Interviewer: What surface does this nanobody cover?

Designer: A face of a DUF5611 domain-containing protein from Candidatus Thermoplasmatota, where helices, strands and loops present both hydrophobic and charged side chains. All structures and outcomes here are computed predictions, not measurements.

Interviewer: The target sequence is: MRSYSIKRGHKPDLNALIKKYFGAEGDVENGMEFVAEGIGKIHIKKEKNSILIETEPMPGDAGGVEIIKKWNDFLFEATGRTAKERKKLMEKEMTGK

The starting nanobody is: EVQLLESGGGLVQPGGSLRLSCAASGFSIDIYVMSWVRQAPGKGPEWVSGILVEYGIIYYADSVKGRFTISRDNSKNTLYLQMNSLRAEDTAVYYCAREDEEFLEEEFDYRGQGTLVTVSS

Numbering is sequential along each chain. The mutant with G56N, F103Y and E105Q binds about as well as the start: true or false?

Designer: False; it is predicted to bind far better. The start has no reliable placement. Now Asn56 in CDR2 rests against target Pro57 and Gln105 in CDR3 against target Val65, while Tyr103 makes no consistent contact. Removing a charge beside valine may help, but no swap is isolated. All three carry forward into the reference, our best design so far.

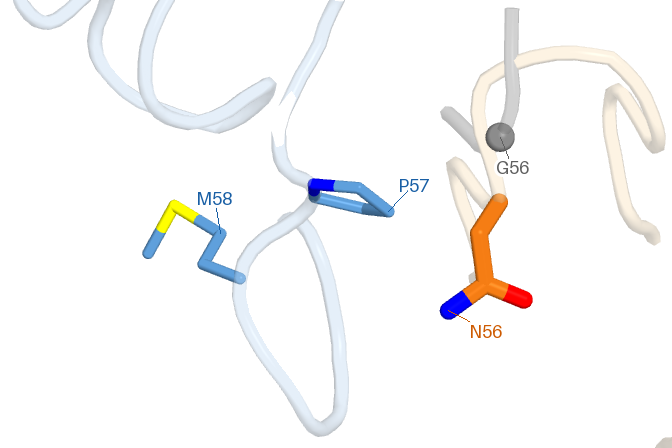
G56N near target Pro57 and Met58, with the old side chain gray, the new orange and target residues blue. Here and below, any dashes link polar atoms that lie close in one sampled model; the discussion ignores those that don't recur across predictions.

Interviewer: I31M with I57F makes a better binder than the reference. Agree or disagree?

Designer: Disagree; predicted binding is worse. In CDR1, Ile31 touches target Lys87, Met90 and Met94, with a backbone hydrogen bond to the lysine. Methionine loses that bond and trades target Met94 for Glu91. Binder Phe57 trades target Ile68 for Trp71. Isoleucine's compact shape may fit better at either position.

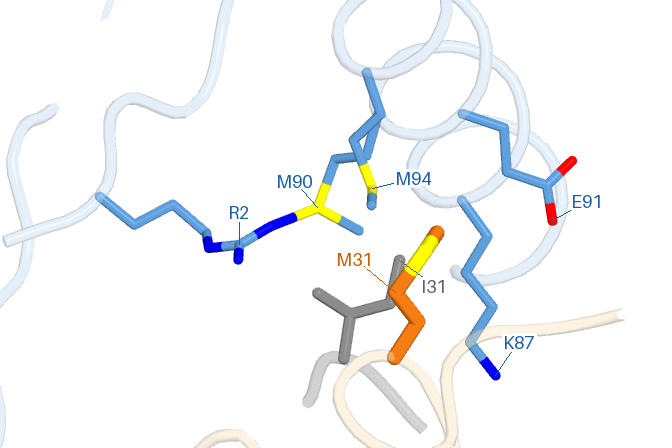
I31M among target Arg2, Lys87, Met90, Glu91 and Met94.

Interviewer: Would the mutant with D30I, L52I and Y59F be preferred?

Designer: No, the predictions strongly prefer the reference, and the mutant finds no dependable pose. Isoleucine cannot reproduce Asp30's salt bridge to target Arg2. However, binder Leu52 and Tyr59 both touch target Ile68 in the reference, so disturbed packing could also contribute.

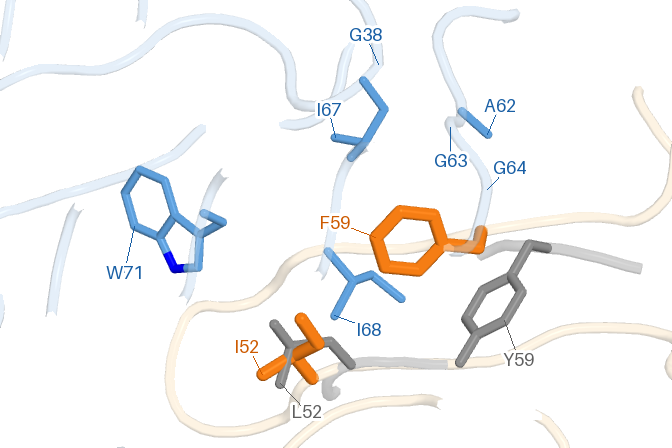
Y59F and L52I near target Gly64, Ile67, Ile68 and Trp71.

Interviewer: What do Y55V, I58V and E101Q do to the strength of the complex?

Designer: They are predicted to weaken it. Val55 still touches target Thr55 and Trp71 but lacks the tyrosine's hydrogen bond to target Tyr4. Val58 loses the backbone bond to target Ala62. Neutral Gln101 replaces a salt bridge to target Lys87 with a hydrogen bond and releases target Asn72. Any of these polar losses could matter.

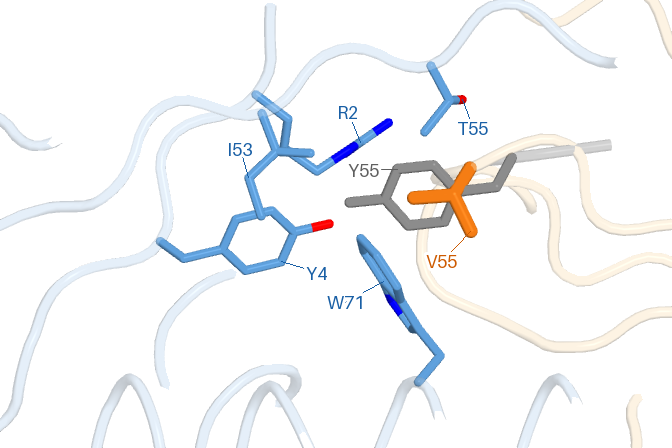
Y55V beside target Tyr4, Ile53, Thr55 and Trp71.

Interviewer: Where does E101S with L104W belong: stronger binder, weaker binder or no change?

Designer: Much weaker, as modelled, with no trustworthy placement. Serine lacks the reach and charge that Glu101 offers target Asn72 and Lys87. Tryptophan may also be too bulky where Leu104 meets target Val65 and Ile68.

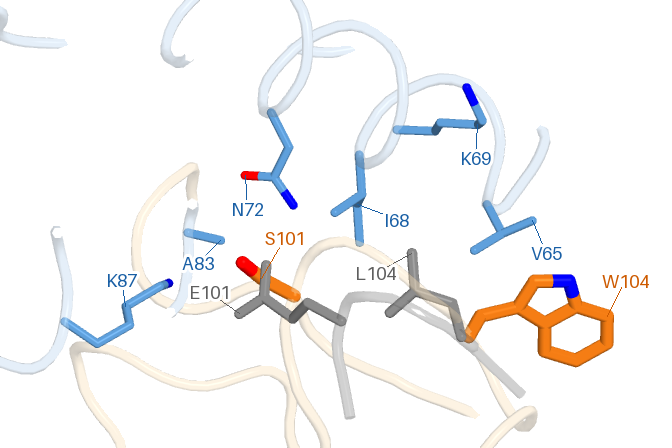
E101S and L104W laid onto the earlier pose, near target Val65, Ile68, Asn72 and Lys87.

Interviewer: Are Y32R, Y55F and L104I likely to reinforce the interaction?

Designer: No, they are expected to undermine it badly. Arg32 replaces a hydrogen bond to target Glu91 with a salt bridge, but binder Glu101 loses its bridge to target Lys87. Phe55 packs more widely yet cannot hydrogen-bond to target Tyr4, while Ile104 keeps leucine's partners. A positive charge beside the target's lysine is a plausible problem.

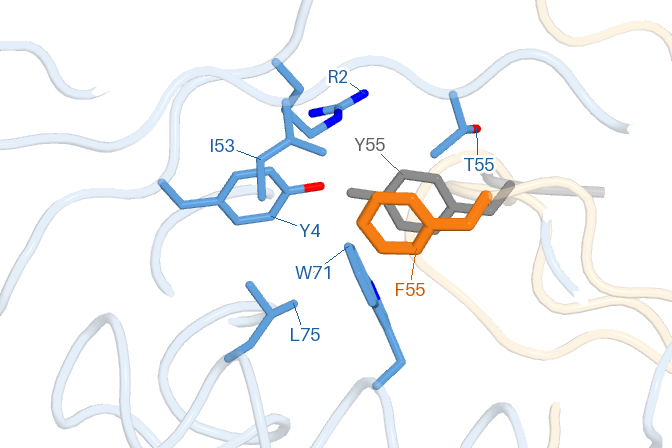
Y55F among target Tyr4, Ile53, Thr55, Trp71 and Leu75.

Interviewer: The Q105F mutant and the reference bind about equally. True or false?

Designer: False; its computed binding is far worse. Phenylalanine keeps glutamine's contact with target Val65 and adds target Ile68, and further packing appears elsewhere. The contacts do not explain the drop.

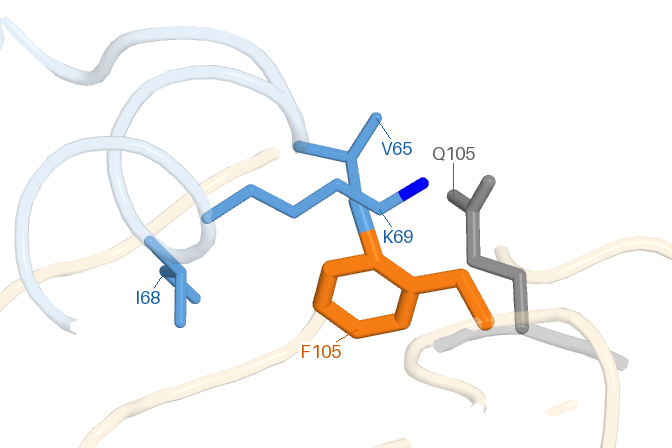
Q105F beside target Val65, Ile68 and Lys69.

Interviewer: S28T, Y55F and Q105L together improve on the reference. Do you agree?

Designer: I disagree; they are predicted to be about equal, so the reference stays. Thr28 still touches target Met94, and Leu105 target Val65. Phe55 loses the bond to target Tyr4 but stays against target Thr55 and Trp71. That suggests the hydroxyl is dispensable here, and that binder position 105 accepts leucine more readily than an aromatic ring.

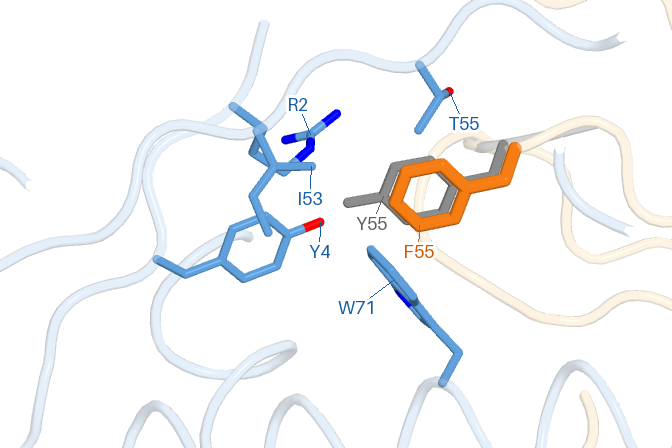
Y55F near target Tyr4, Ile53, Thr55 and Trp71.

Interviewer: Would you choose I31L with V33A for engaging the target?

Designer: No, the reference is expected to bind far better; this mutant has no convincing pose. Leucine moves the branch point of Ile31, which lies against target Lys87, Met90 and Met94. Alanine shortens Val33, which reaches target Ile68. Either could spoil a close fit.

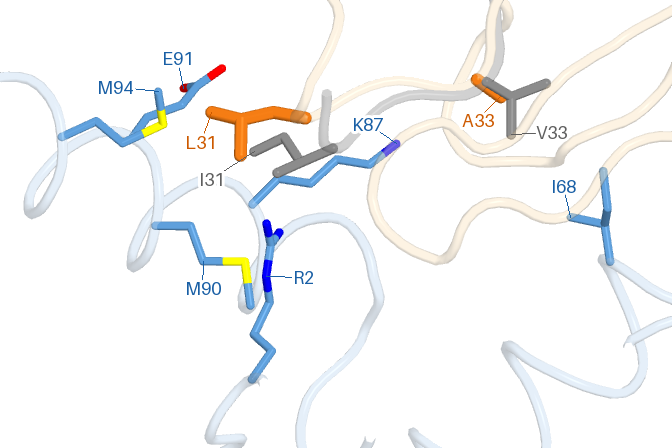
I31L and V33A near target Ile68, Lys87, Met90 and Met94.

Interviewer: How do L52V, I58F and L104W affect the complex?

Designer: They weaken it greatly in the prediction, and the pose shifts. Val52 retains target Ile68. Phe58 touches target Pro57, and its backbone bond moves from target Ala62 to Gly63. Trp104 exchanges target Val65 for Asn72. The larger rings may displace the binder, since CDR1 also loses contacts, including Ile31's backbone bond to target Lys87.

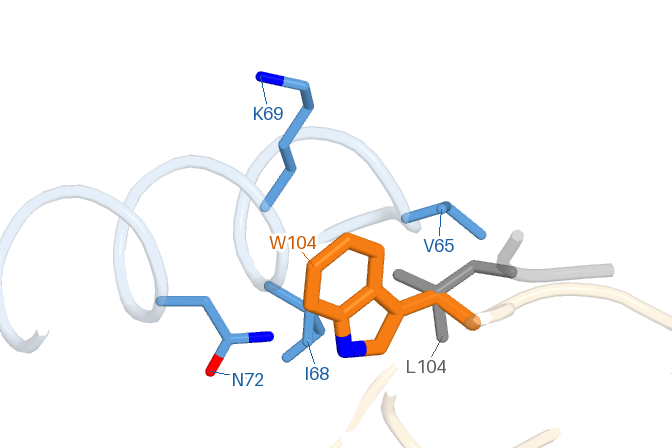
L104W beside target Val65, Ile68, Lys69 and Asn72.

Interviewer: Sort E54Y with I58Y: stronger, weaker or unchanged?

Designer: Stronger, by prediction, and this becomes the reference. Tyr54 gives up glutamate's salt bridge to target Arg2 but makes a backbone hydrogen bond to it, lies against target Arg2, Tyr4 and Met90, and bonds to target Glu93. Tyr58 trades the backbone bond with target Ala62 for contact with target Pro57. The binder shifts, and Ile31 leaves target Lys87. Broader aromatic packing may outweigh the losses.

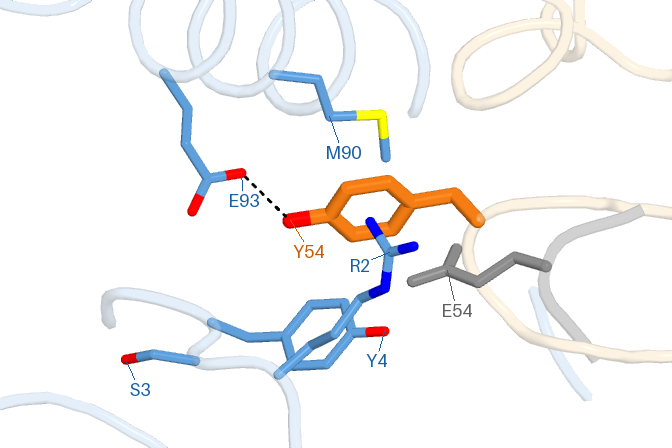
E54Y among target Arg2, Ser3, Tyr4, Met90 and Glu93.

Interviewer: Should I57F with L104T reinforce the interaction?

Designer: No, it is predicted to suffer severely, leaving no credible pose. In the reference, Ile57 nestles against target Ile39, Ile67 and Trp71, and Leu104 against target Ile68. Phenylalanine may crowd the first patch, while small, polar threonine may cover the second poorly.

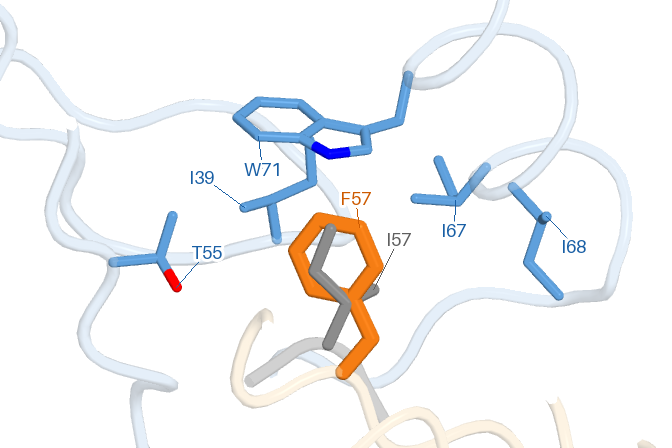
I57F near target Ile39, Ile67, Ile68 and Trp71.

Interviewer: Y54E alone leaves binding about the same. True or false?

Designer: False; modelled binding is worse. Glutamate restores the salt bridge to target Arg2 but loses target Tyr4, Met90 and Glu93. The pose shifts, and Ile31 regains target Lys87, without making up the difference. This isolated swap suggests that tyrosine's broad surface and hydrogen bonding are worth more here than a charge pair.

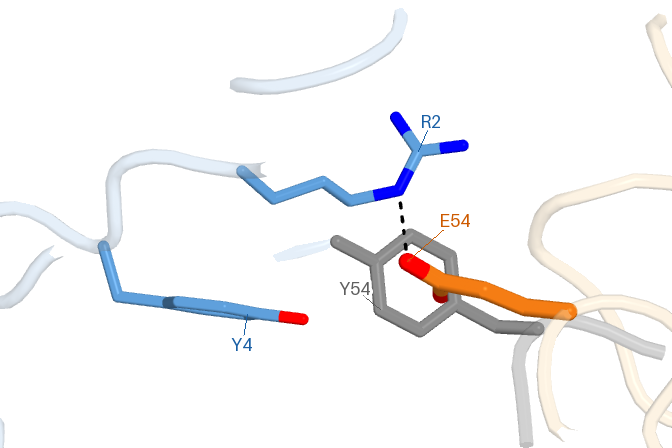
Y54E near target Arg2 and Tyr4, with the old binder laid onto the new pose.

Interviewer: Y54D with D100E gives a better binder. Agree or disagree?

Designer: Disagree; it is predicted to be far worse, with no reliable docking position. Short, charged aspartate cannot replace Tyr54's ring against target Arg2, Tyr4 and Met90. Binder Asp100 forms a salt bridge with target Lys87 in the reference, and glutamate's extra length may misplace that charge.

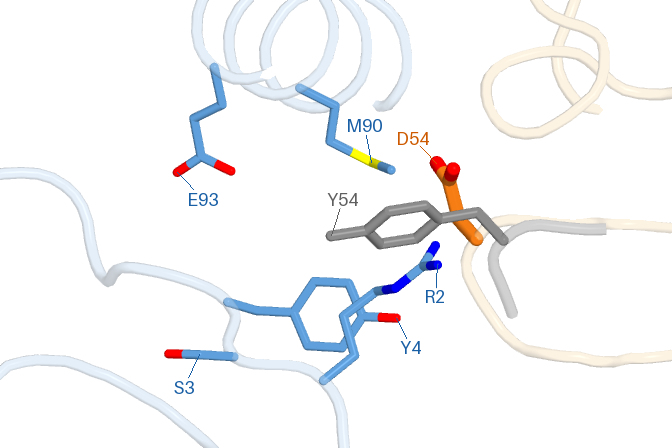
Y54D beside target Arg2, Tyr4, Met90 and Glu93.

Interviewer: Would S28V with Y32R be preferred over the reference?

Designer: No, the reference has better predicted binding. Val28 only grazes target Met94, which serine contacts. Where Tyr32 lies against target Lys87, arginine puts like charges together, and Asp100's salt bridge to that lysine disappears. Repulsion would fit both mutants containing Arg32, though neither isolates it.

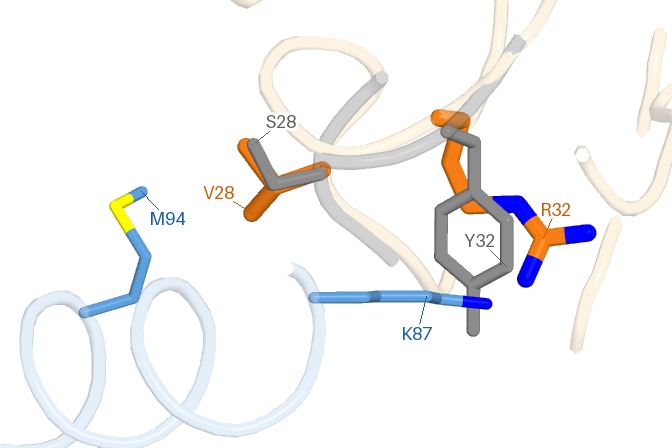
Y32R and S28V near target Lys87 and Met94.

Interviewer: What does Y58I do to the strength of the complex?

Designer: It is predicted to strengthen it greatly, making a new reference. Isoleucine gives up the ring's contact with target Pro57 and forms a backbone-to-backbone hydrogen bond with target Gly64. As the binder shifts, Tyr54 leaves target Tyr4, but Ile31 and Tyr32 recover their bonds to target Lys87 and Glu91. The smaller side chain seems to let both loops seat better, implying that the earlier paired gain comes from Tyr54 despite Tyr58.

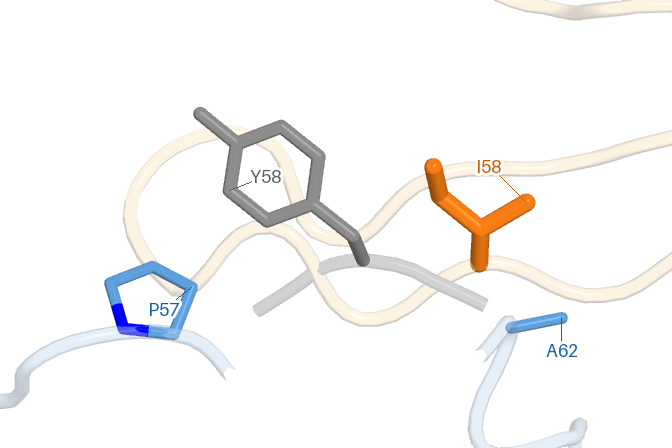
Y58I beside target Pro57 and Ala62.

Interviewer: Which design ranks best overall?

Designer: This one, carrying E54Y, G56N, F103Y and E105Q, with far better predicted binding than the start. Its sequence is: EVQLLESGGGLVQPGGSLRLSCAASGFSIDIYVMSWVRQAPGKGPEWVSGILVYYNIIYYADSVKGRFTISRDNSKNTLYLQMNSLRAEDTAVYYCAREDEEYLQEEFDYRGQGTLVTVSS

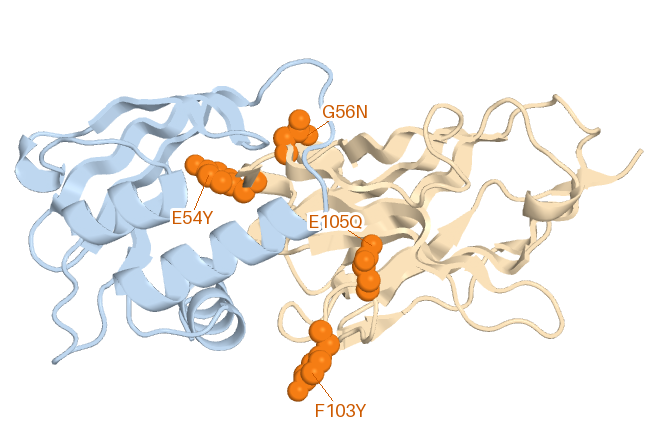
The final complex, with the target pale blue, the binder pale orange and side chains that differ from the start as orange spheres.

Interviewer: What does this target want from a binder?

Designer: The predictions favor closely fitting aliphatic side chains: binder Val33, Leu52, Ile57 and Leu104 around target Ile68, and Ile31 against target Met90 and Met94. They favor tyrosine at binder position 54, finally resting on target Met1 and Arg2, and an aromatic ring at 55 against target Trp71. Position 58 does best with isoleucine, which bonds through its backbone. Neutral Asn56 and Gln105 cover target Pro57 and Val65.

Complementary polar groups complete the modelled interface: Asp30 with target Arg2, Glu101 with target Lys87 and Asn72, and Tyr32 and Arg98 with target Glu91.

Single swaps argue against Phe105, Tyr58 and Glu54 in the binder. Combined swaps suggest, less certainly, avoiding Arg32, Trp104, Phe57 and loss of the acids at 30 and 101. Extra contacts alone do not ensure better predicted binding; shape and charge have to suit the site.